# Predicted interface notes for a three-helix minibinder against a Pseudomonas Rap1a immunity protein domain

The target is the Rap1a immunity protein domain-containing protein from Pseudomonas, possibly one domain of a longer chain.

Target sequence: MKEWIGAVALVGMLVSGNAMAVDGNDLLGWCKSALRTTDGTDRGNPTFGTGYCIATVTSVMDIVYGLGDELPLKYRASPPSGGIPYGQGMRIVVKYLEDNPKNLNHEGTVLTMAALRAAYPCTK

Starting binder sequence: GSRRRERIAARLLRSFFFHLFSLLFALLRKRRKRDDAVAAVAAQAEAAAKAAEAFAKNDDDNPKSLEKELDYLLEYLWKQNKKLVKYMKESVD

Modelled complex:
């Protein structure tokens, strides 16, 4: 289990390869903006960052939460039966990023996966 | 089995296409070179479909082989996505 967490983080950093990719700093700001838009607090036109956050969080949720036991254990999460709303997933990601500032320099999709798995870990 | 691989491949393709098209729509509202963005998404979608098909066609039932191939497939798909995201981020700014 510890090896799996380390392997995921290492692979994700190797895939991103440099500072030009979206990192956790970008993702945090964009997902906070996205939540304000979906909550109706921000009535302006959606920005690129809002679109990026929604697309990234929903896509990773579809993979990590949607495939369940069909995924190898290193990618697996154990969410409540029936899944969770996409907005809840976005809040999970924001909370994770806020609680883990030391990780914000990592790539955004890796951080999204880490956040979603950390919220509902499997013990197998 | 090959049914497990097919379900994984189908879900990954669906999620990756949703991600690509969502990013494309965000870009098209503000970019003059819409034909280039559409062509880039089409090329990435074709590459993703071919990679997922190769993954699904393999009937090796070794769990470690499946995990290794899934690692590669995910890395490949997100590498292609990062190029498009970088292009879009630079174009919006």
């Amino acid at each position: 289990m510890k090896e799996w967490i380390g392997a995921v983080a290492l692979v994700g950093m190797l895939v991103s390869g440099n500072a030009m990719a979206v990192d956790g700093n970008d993702l945090l700001g964009w997902c906070k903006s996205a939540l304000r838009t979906t909550d109706g607090t921000d009535r302006g036109n959606p920005t690129f960052g809002t679109g990026y956050c929604i697309a990234t969080v929903t896509s990773v949720m579809d993979i990590v939460y949607g495939l369940g036991d069909e995924l190898p254990l290193k990618y697996r999460a154990s969410p409540p039966s029936g899944g969770i709303p996409y907005g809840q997933g976005m809040r999970i990601v924001v909370k994770y990023l806020e609680d883990n500032p030391k990780n914000l320099n990592h790539e955004g999709t890796v951080l999204t996966m880490a956040a979603l798995r950390a919220a509902y870990p499997c013990t197998k | 089995g090959s049914r497990r691989r097919e379900r994984i491949a189908a879900r990954l393709l669906r999620s990756f296409f949703f991600h690509l098209f969502s990013l494309l729509f965000a870009l098209l509202r503000k970019r003059r070179k819409r034909d280039d963005a559409v062509a880039a998404v089409a090329a990435q979608a074709e590459a993703a479909a071919k990679a997922a098909e190769a993954f699904a066609k393999n009937d090796d039932d070794n769990p470690k082989s499946l995990e290794k191939e899934l690692d590669y497939l995910l890395e490949y798909l997100w590498k292609q996505n990062k190029k498009l995201v970088k292009y879009m981020k630079e174009s919006v700014d």

Each effect reported here, structure and outcome alike, rests on how a structure prediction model scores the interface, and none has been measured.

## Binder helices 1 and 3: the charged and aromatic positions

The first candidate carries R4A on helix 1 with E67V, D71S and E75K on helix 3. Introducing R4A, E67V, D71S and E75K into the binder decreases its predicted affinity for the target. The starting sequence has no reliably placed complex, and neither does this candidate, so no contact can be compared. The edits remove one positive charge and two negative ones, and reverse a third negative charge; the model doesn't show which of these matters. The starting sequence remains the parent sequence.

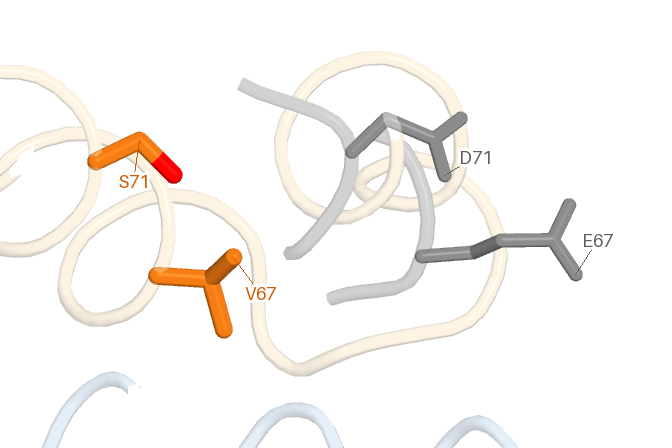
Close-up of E67V and D71S, old side chains gray and new ones orange (target residues, elsewhere blue, are too far away to be drawn), with the old binder laid onto the new pose. In every panel, a dashed line is a polar contact in that particular model; the text follows the consensus of the predictions, so the two can differ.

The next candidate combines F18H on helix 1 with W78Y and V85L on helix 3. Computationally, the binder carrying F18H, W78Y and V85L is predicted to bind unfavorably compared with the parent sequence. F18H trades a hydrophobic ring for a more polar one, W78Y shortens a large aromatic and adds a hydroxyl, and V85L lengthens an aliphatic side chain. The binder's placement is uncertain before and after, so the contacts don't explain the loss. The parent sequence is unchanged.

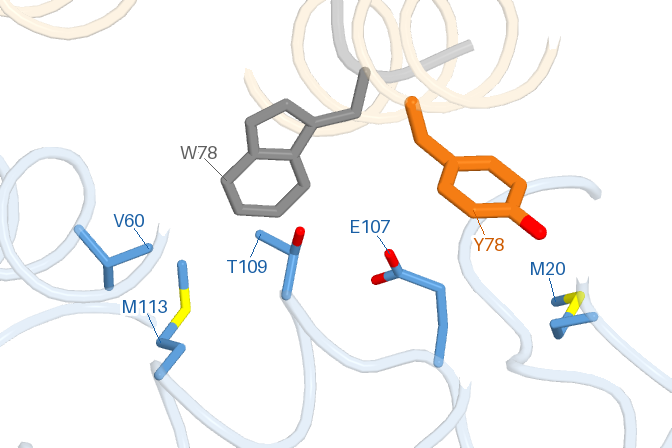
Close-up of W78Y with target residues M20, V60, E107, T109 and M113.

A gentler set follows: I8M and R11K on helix 1, E67Q and K86R on helix 3. In silico, the I8M, R11K, E67Q and K86R variant's predicted affinity declines relative to the parent sequence. Three of these edits keep the charge or the hydrophobic character of the original, while E67Q gives up a negative charge. Again there is no dependable pose on either side of the comparison, and no single edit can be blamed. The parent sequence carries on.

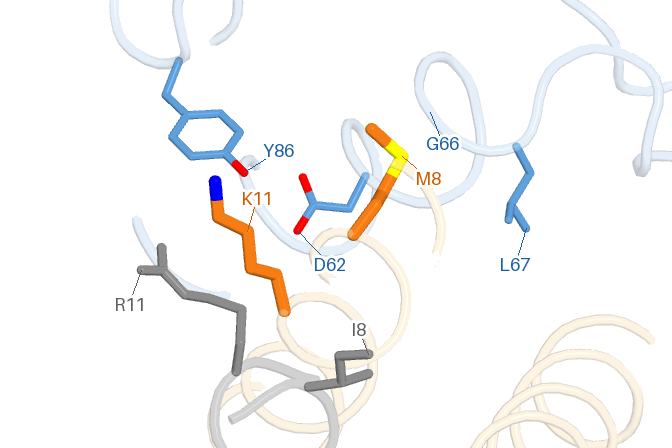
Close-up of R11K and I8M with target residues D62, G66, L67 and Y86, the old binder laid onto the new pose.

K89D is a single edit near the end of helix 3. When K89D is introduced, the predicted complex with the target is weaker. The edit replaces a long positive side chain with a short negative one. The target has an acidic residue, D26, in this neighborhood, so charge repulsion is a possible cause, but without a settled pose it stays a guess. The edit is not kept.

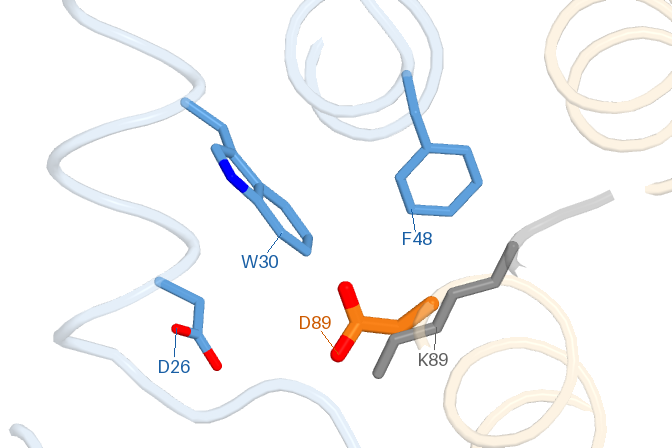
Close-up of K89D with target residues D26, W30 and F48.

## The target's F48 and T109–M113 surfaces

This candidate joins K30E at the end of helix 1, A39D on helix 2 and W78M on helix 3. The predicted binding call for K30E, A39D and W78M against the target is a gain, and a large one. The complex now has a confident placement. The side chain of E30 packs against the target's T47 and F48 and hydrogen-bonds to the backbone of F48. M78 rests on the target's T109 and M113, where a flexible hydrophobic side chain plausibly suits the methionine. D39 makes no lasting contact. The three edits arrived together, so the credit is shared, and all three enter the parent sequence.

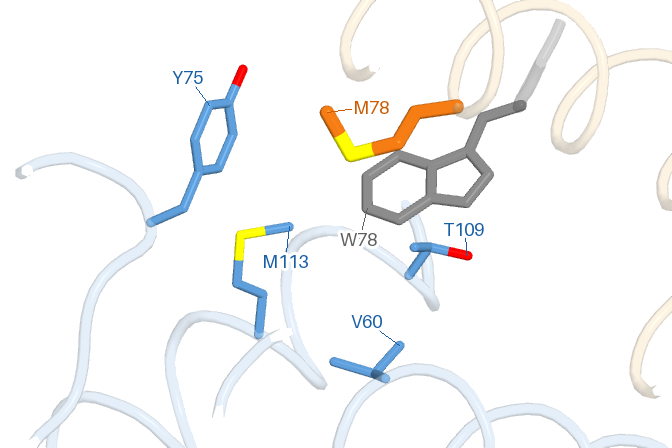
Close-up of W78M with target residues V60, Y75, T109 and M113.

Next come E30K, which restores the original lysine, with Q44A and A56P on helix 2 and S91V on helix 3. Introducing E30K, Q44A, A56P and S91V into the binder greatly decreases its predicted affinity for the target, and the confident placement disappears. In the parent sequence, E30 holds the target's T47 and F48, while Q44, A56 and S91 have no steady contact. Losing the E30 contacts may contribute, but proline can also disturb a helix, and the edits are not separated. The parent sequence keeps E30.

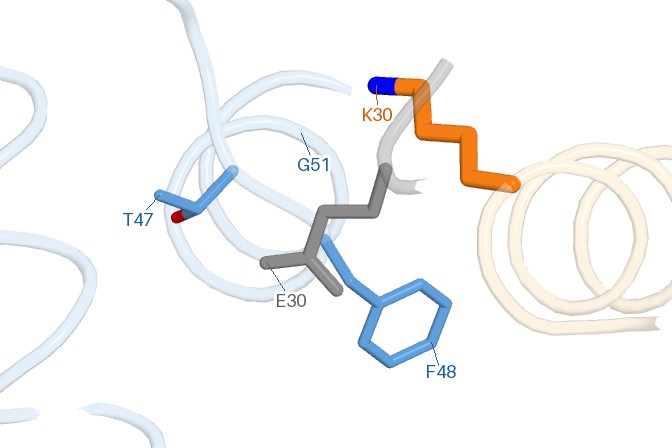
Close-up of E30K with target residues T47, F48 and G51, the variant laid onto the earlier design's pose.

V92F is a single edit close to the binder's C-terminus. Computationally, the binder carrying V92F is predicted to bind far less favorably than the parent sequence. Both V92 and F92 pack against the target's F48. Elsewhere, binder K89 gains a salt bridge with the target's D26, while binder E75 loses a hydrogen bond to the target's Y75. These small exchanges don't account for so large a drop; the added bulk of phenylalanine may fit poorly. V92 stays.

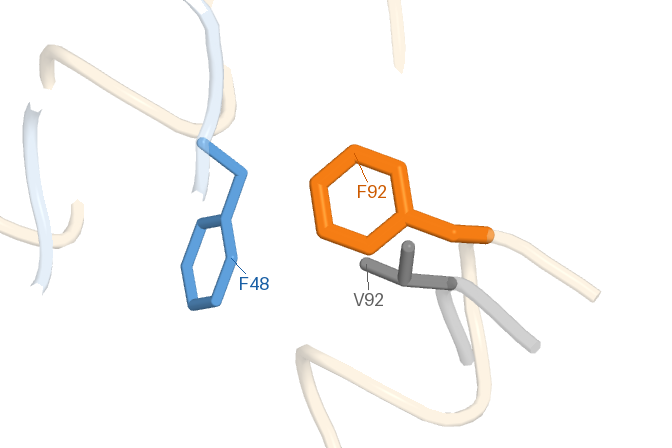
Close-up of V92F with target residue F48.

## The target's E70–P72 loop and S59–I63 helix face

S22L on helix 1 is combined with L70N and M88F on helix 3. In silico, the S22L, L70N and M88F variant's predicted affinity declines sharply relative to the parent sequence, and no trustworthy pose survives. Before the edits, S22 only grazes the target's A55, L70 packs on the target's P72, and M88 packs on the target's F48. Placing polar asparagine against proline probably costs hydrophobic contact, though the other two edits may share the loss. The parent sequence is retained.

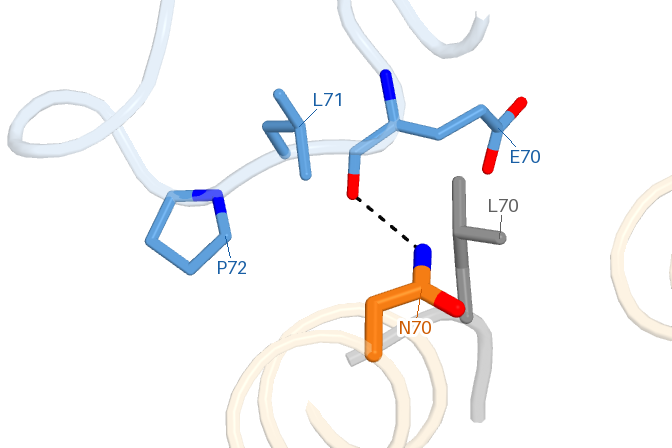
Close-up of L70N with target residues E70, L71 and P72.

R7H and S15K on helix 1 now accompany L70S on helix 3. When R7H, S15K and L70S are introduced, the predicted complex with the target is much weaker, with its placement lost. In the parent sequence, R7 forms a salt bridge with the target's E70, S15 packs on the target's I63 while its backbone hydrogen-bonds to S59, and L70 covers the target's P72. All three anchors are disturbed at once. A charged lysine beside I63 is a likely problem, but this candidate can't isolate it. None of the edits is kept.

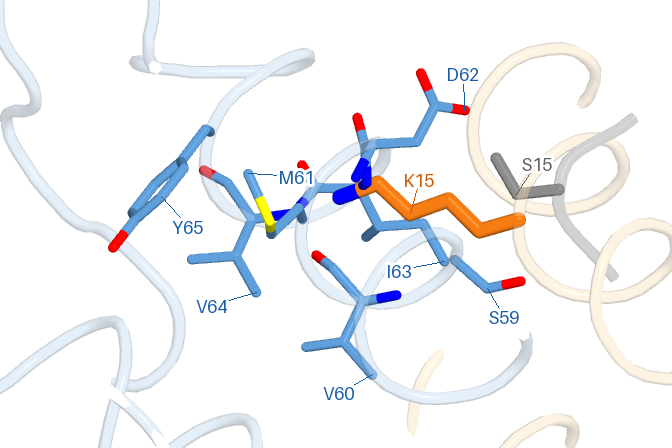
Close-up of S15K with target residues S59, V60, M61, D62, I63, V64 and Y65, the variant laid onto the earlier design's pose.

The following candidate carries S15N and E30H on helix 1, L70Y and K86M on helix 3. The predicted binding call for S15N, E30H, L70Y and K86M against the target is a loss, again large, and the complex is no longer placed with confidence. The edits touch four contact sites: S15 at the target's S59 and I63, E30 at T47 and F48, L70 at P72, and K86 along the target's A19, M20 and A21. Histidine lacks glutamate's firm negative charge, one possible contributor among several. The parent sequence stands.

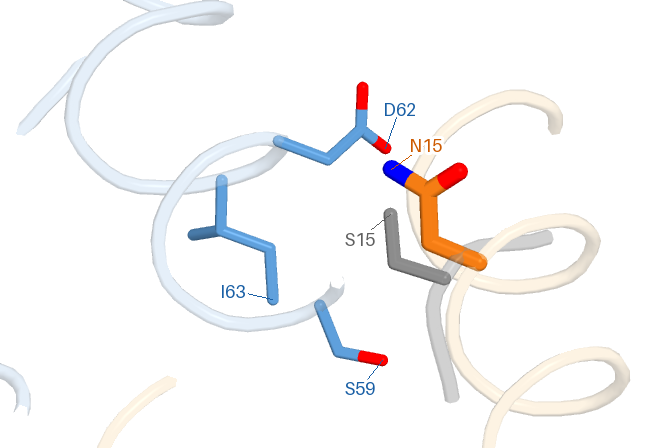
Close-up of S15N with target residues S59, D62 and I63, the variant laid onto the earlier design's pose.

R4K, A26V and E30Y on helix 1 are tried with L70Q on helix 3. Introducing R4K, A26V, E30Y and L70Q into the binder greatly decreases its predicted affinity for the target, and the pose becomes unreliable. Previously R4 bridges to the target's E70, A26 packs on F48, E30 packs on T47 and F48 and bonds to the backbone of F48, and L70 packs on P72. R4K preserves the positive charge, so the loss of glutamate's charge or of leucine's hydrophobic surface seems likelier to matter. That remains an inference from a group of edits. The parent sequence is unaltered.

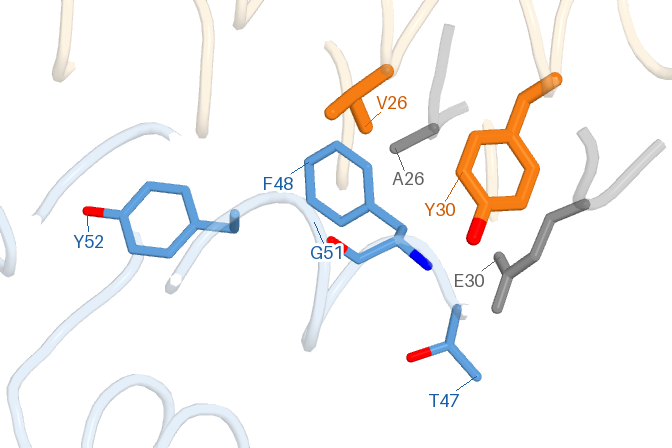
Close-up of E30Y and A26V with target residues T47, F48, G51 and Y52, the variant laid onto the earlier design's pose.

S15K now appears alone. Computationally, the binder carrying S15K is predicted to bind far less favorably than the parent sequence. S15 packs on the target's I63, and its backbone hydrogen-bonds to S59; with K15 the model no longer settles on a complex. Because this is the only edit, the loss belongs to it. The likely reason is that a long, charged side chain is poorly suited to a close contact with a hydrophobic isoleucine. S15 remains.

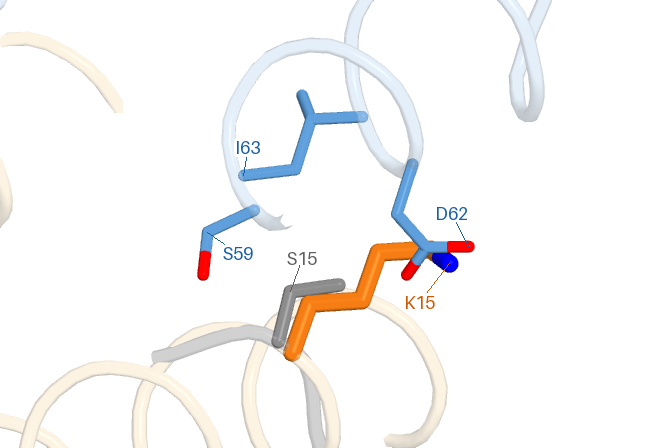
Close-up of S15K with target residues S59, D62 and I63, the variant laid onto the earlier design's pose.

## The middle of binder helix 1, facing the target's G51–D62 helix

Three helix 1 edits, S15A, H19N and S22I, join D71T on helix 3. In silico, the S15A, H19N, S22I and D71T variant's predicted affinity improves plainly over the parent sequence. A15 still packs on the target's I63 but loses the backbone hydrogen bond to S59. N19 gives up H19's contacts with T56, and its side chain now hydrogen-bonds to S59 and to the backbone of A55. I22 packs on G51 and A55, where S22 barely reached. T71, however, sheds D71's salt bridge with the target's K74 and hydrogen bond to Y75. Added hydrophobic contact from I22 may help outweigh that cost, but the edits are not separated. All four join the parent sequence.

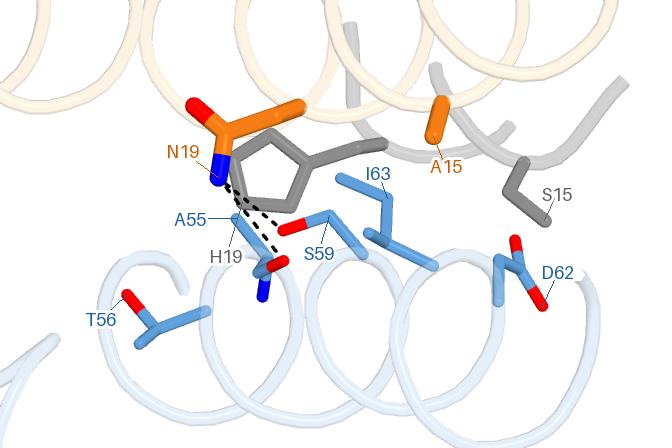
Close-up of H19N and S15A with target residues A55, T56, S59, D62 and I63.

F18K is a single edit on the same helix. When F18K is introduced, the predicted complex with the target is plainly tighter. F18 merely brushes the target's T58 and D62. K18 forms a salt bridge with D62, packs on T58, and hydrogen-bonds to Y86 and to both the side chain and backbone of T58. Nearby, N19 loses its contact with A55 and its side-chain bond to S59, while the backbones of A15 and N19 now bond to S59. A positive charge opposite an acidic residue is the likely benefit. K18 enters the parent sequence.

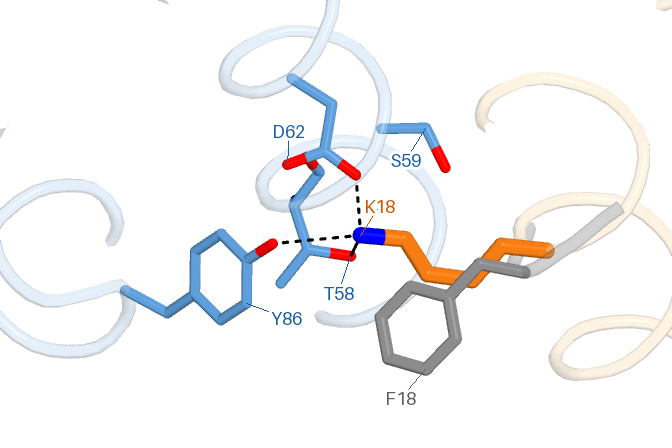
Close-up of F18K with target residues T58, S59, D62 and Y86.

## The target's F48–Y52 patch and its surroundings

V92A shortens the side chain that packs on the target's F48. The predicted binding call for V92A against the target is a loss. A92 no longer has a steady contact there. N19 also shifts, regaining contact with the target's A55 but losing its backbone hydrogen bond to S59. The smaller side chain probably leaves too little hydrophobic surface against F48. The parent sequence keeps V92.

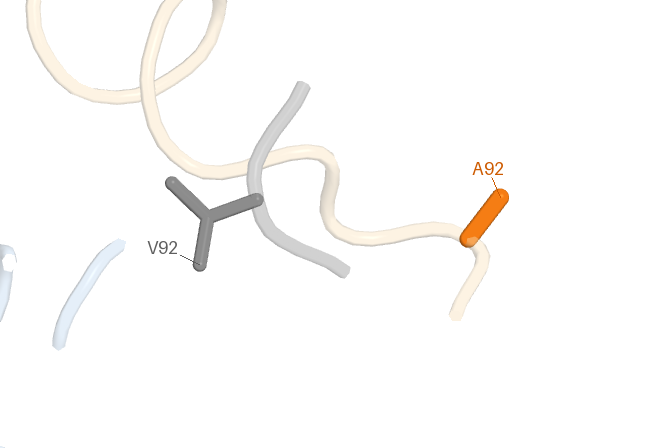
Close-up of V92A with the old binder laid onto the new pose; no target residue is close enough to be drawn.

L23K on helix 1 is combined with N81Q and V92A on helix 3. Introducing L23K, N81Q and V92A into the binder greatly decreases its predicted affinity for the target. L23 packs on the target's F48, Y52 and A55; K23 keeps the last two, loses F48 and gains a hydrogen bond to T56. N81's faint contact with T109 vanishes, while A92 still touches F48 this time. The new polar bond apparently doesn't repay the hydrophobic contact lost at F48, although the edits act together. None is carried forward.

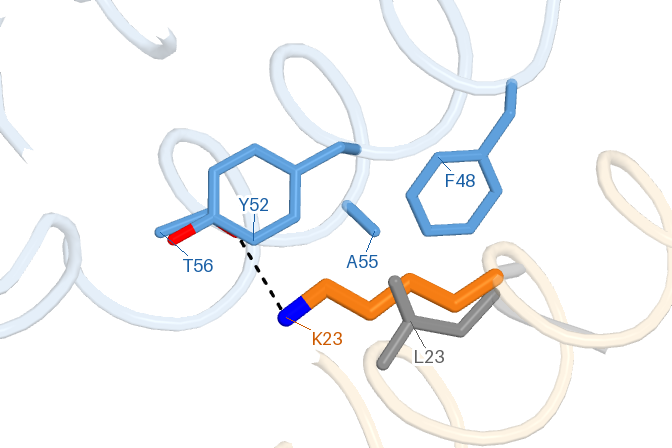
Close-up of L23K with target residues F48, Y52, A55 and T56.

A15Y is introduced with E46H on helix 2 and E67I and K86V on helix 3. Computationally, the binder carrying A15Y, E46H, E67I and K86V is predicted to bind far less favorably than the parent sequence, and its placement is no longer dependable. A15 packs on the target's I63 with a backbone hydrogen bond to S59, E67 packs on P72, and K86 packs on A19 and A21; E46 has no steady contact. Tyrosine's bulk at position 15 is a plausible cause, but not an isolated one. The parent sequence is kept.

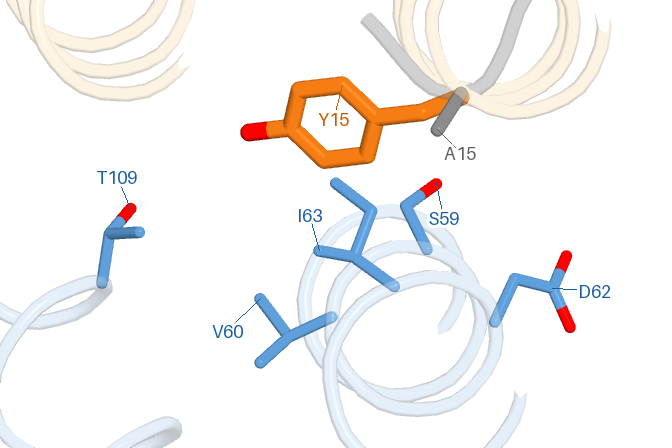
Close-up of A15Y with target residues S59, V60, D62, I63 and T109.

The best design overall is therefore the F18K candidate, which also carries S15A, H19N, S22I, K30E, A39D, D71T and W78M. Its predicted affinity is far better than that of the starting sequence.

Final binder sequence: GSRRRERIAARLLRAFFKNLFILLFALLRERRKRDDAVDAVAAQAEAAAKAAEAFAKNDDDNPKSLEKELTYLLEYLMKQNKKLVKYMKESVD

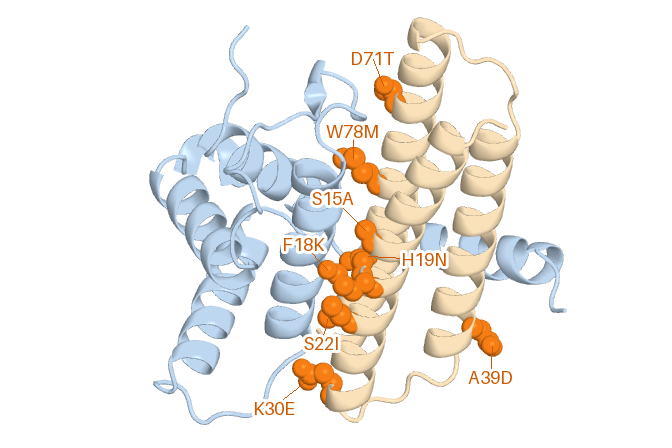
The whole final complex, with the target pale blue, the binder pale orange, and the side chains that differ from the start shown as orange spheres.

## What this target wants from a binder

The predictions favor a binder whose helices 1 and 3 carry the interface. On helix 1, position 15 needs a small side chain beside the target's I63: serine and alanine both keep a confident pose, while lysine alone loses it. Position 18 favors lysine, which reaches the target's D62, T58 and Y86. Leucine at 23 suits the hydrophobic F48–Y52 patch, and glutamate at 30 suits T47 and F48, though both lessons come from grouped edits. Isoleucine at 22 appears in a gain and leucine in a loss, each with other edits, so that preference is open.

On helix 3, valine at 92 is favored over both larger phenylalanine and smaller alanine. Leucine at 70 covers P72, and every group that replaces it fares worse. Methionine at 78 fits T109 and M113 within a successful group. Positive charge also has a place: R4 and R7 pair with the target's E70, and K89 with D26.

The predictions advise against bulk or charge at position 15, polar replacements at 70, and changes in size at 92. Contact lists alone are an incomplete guide, since V92F keeps its main contact and still loses heavily.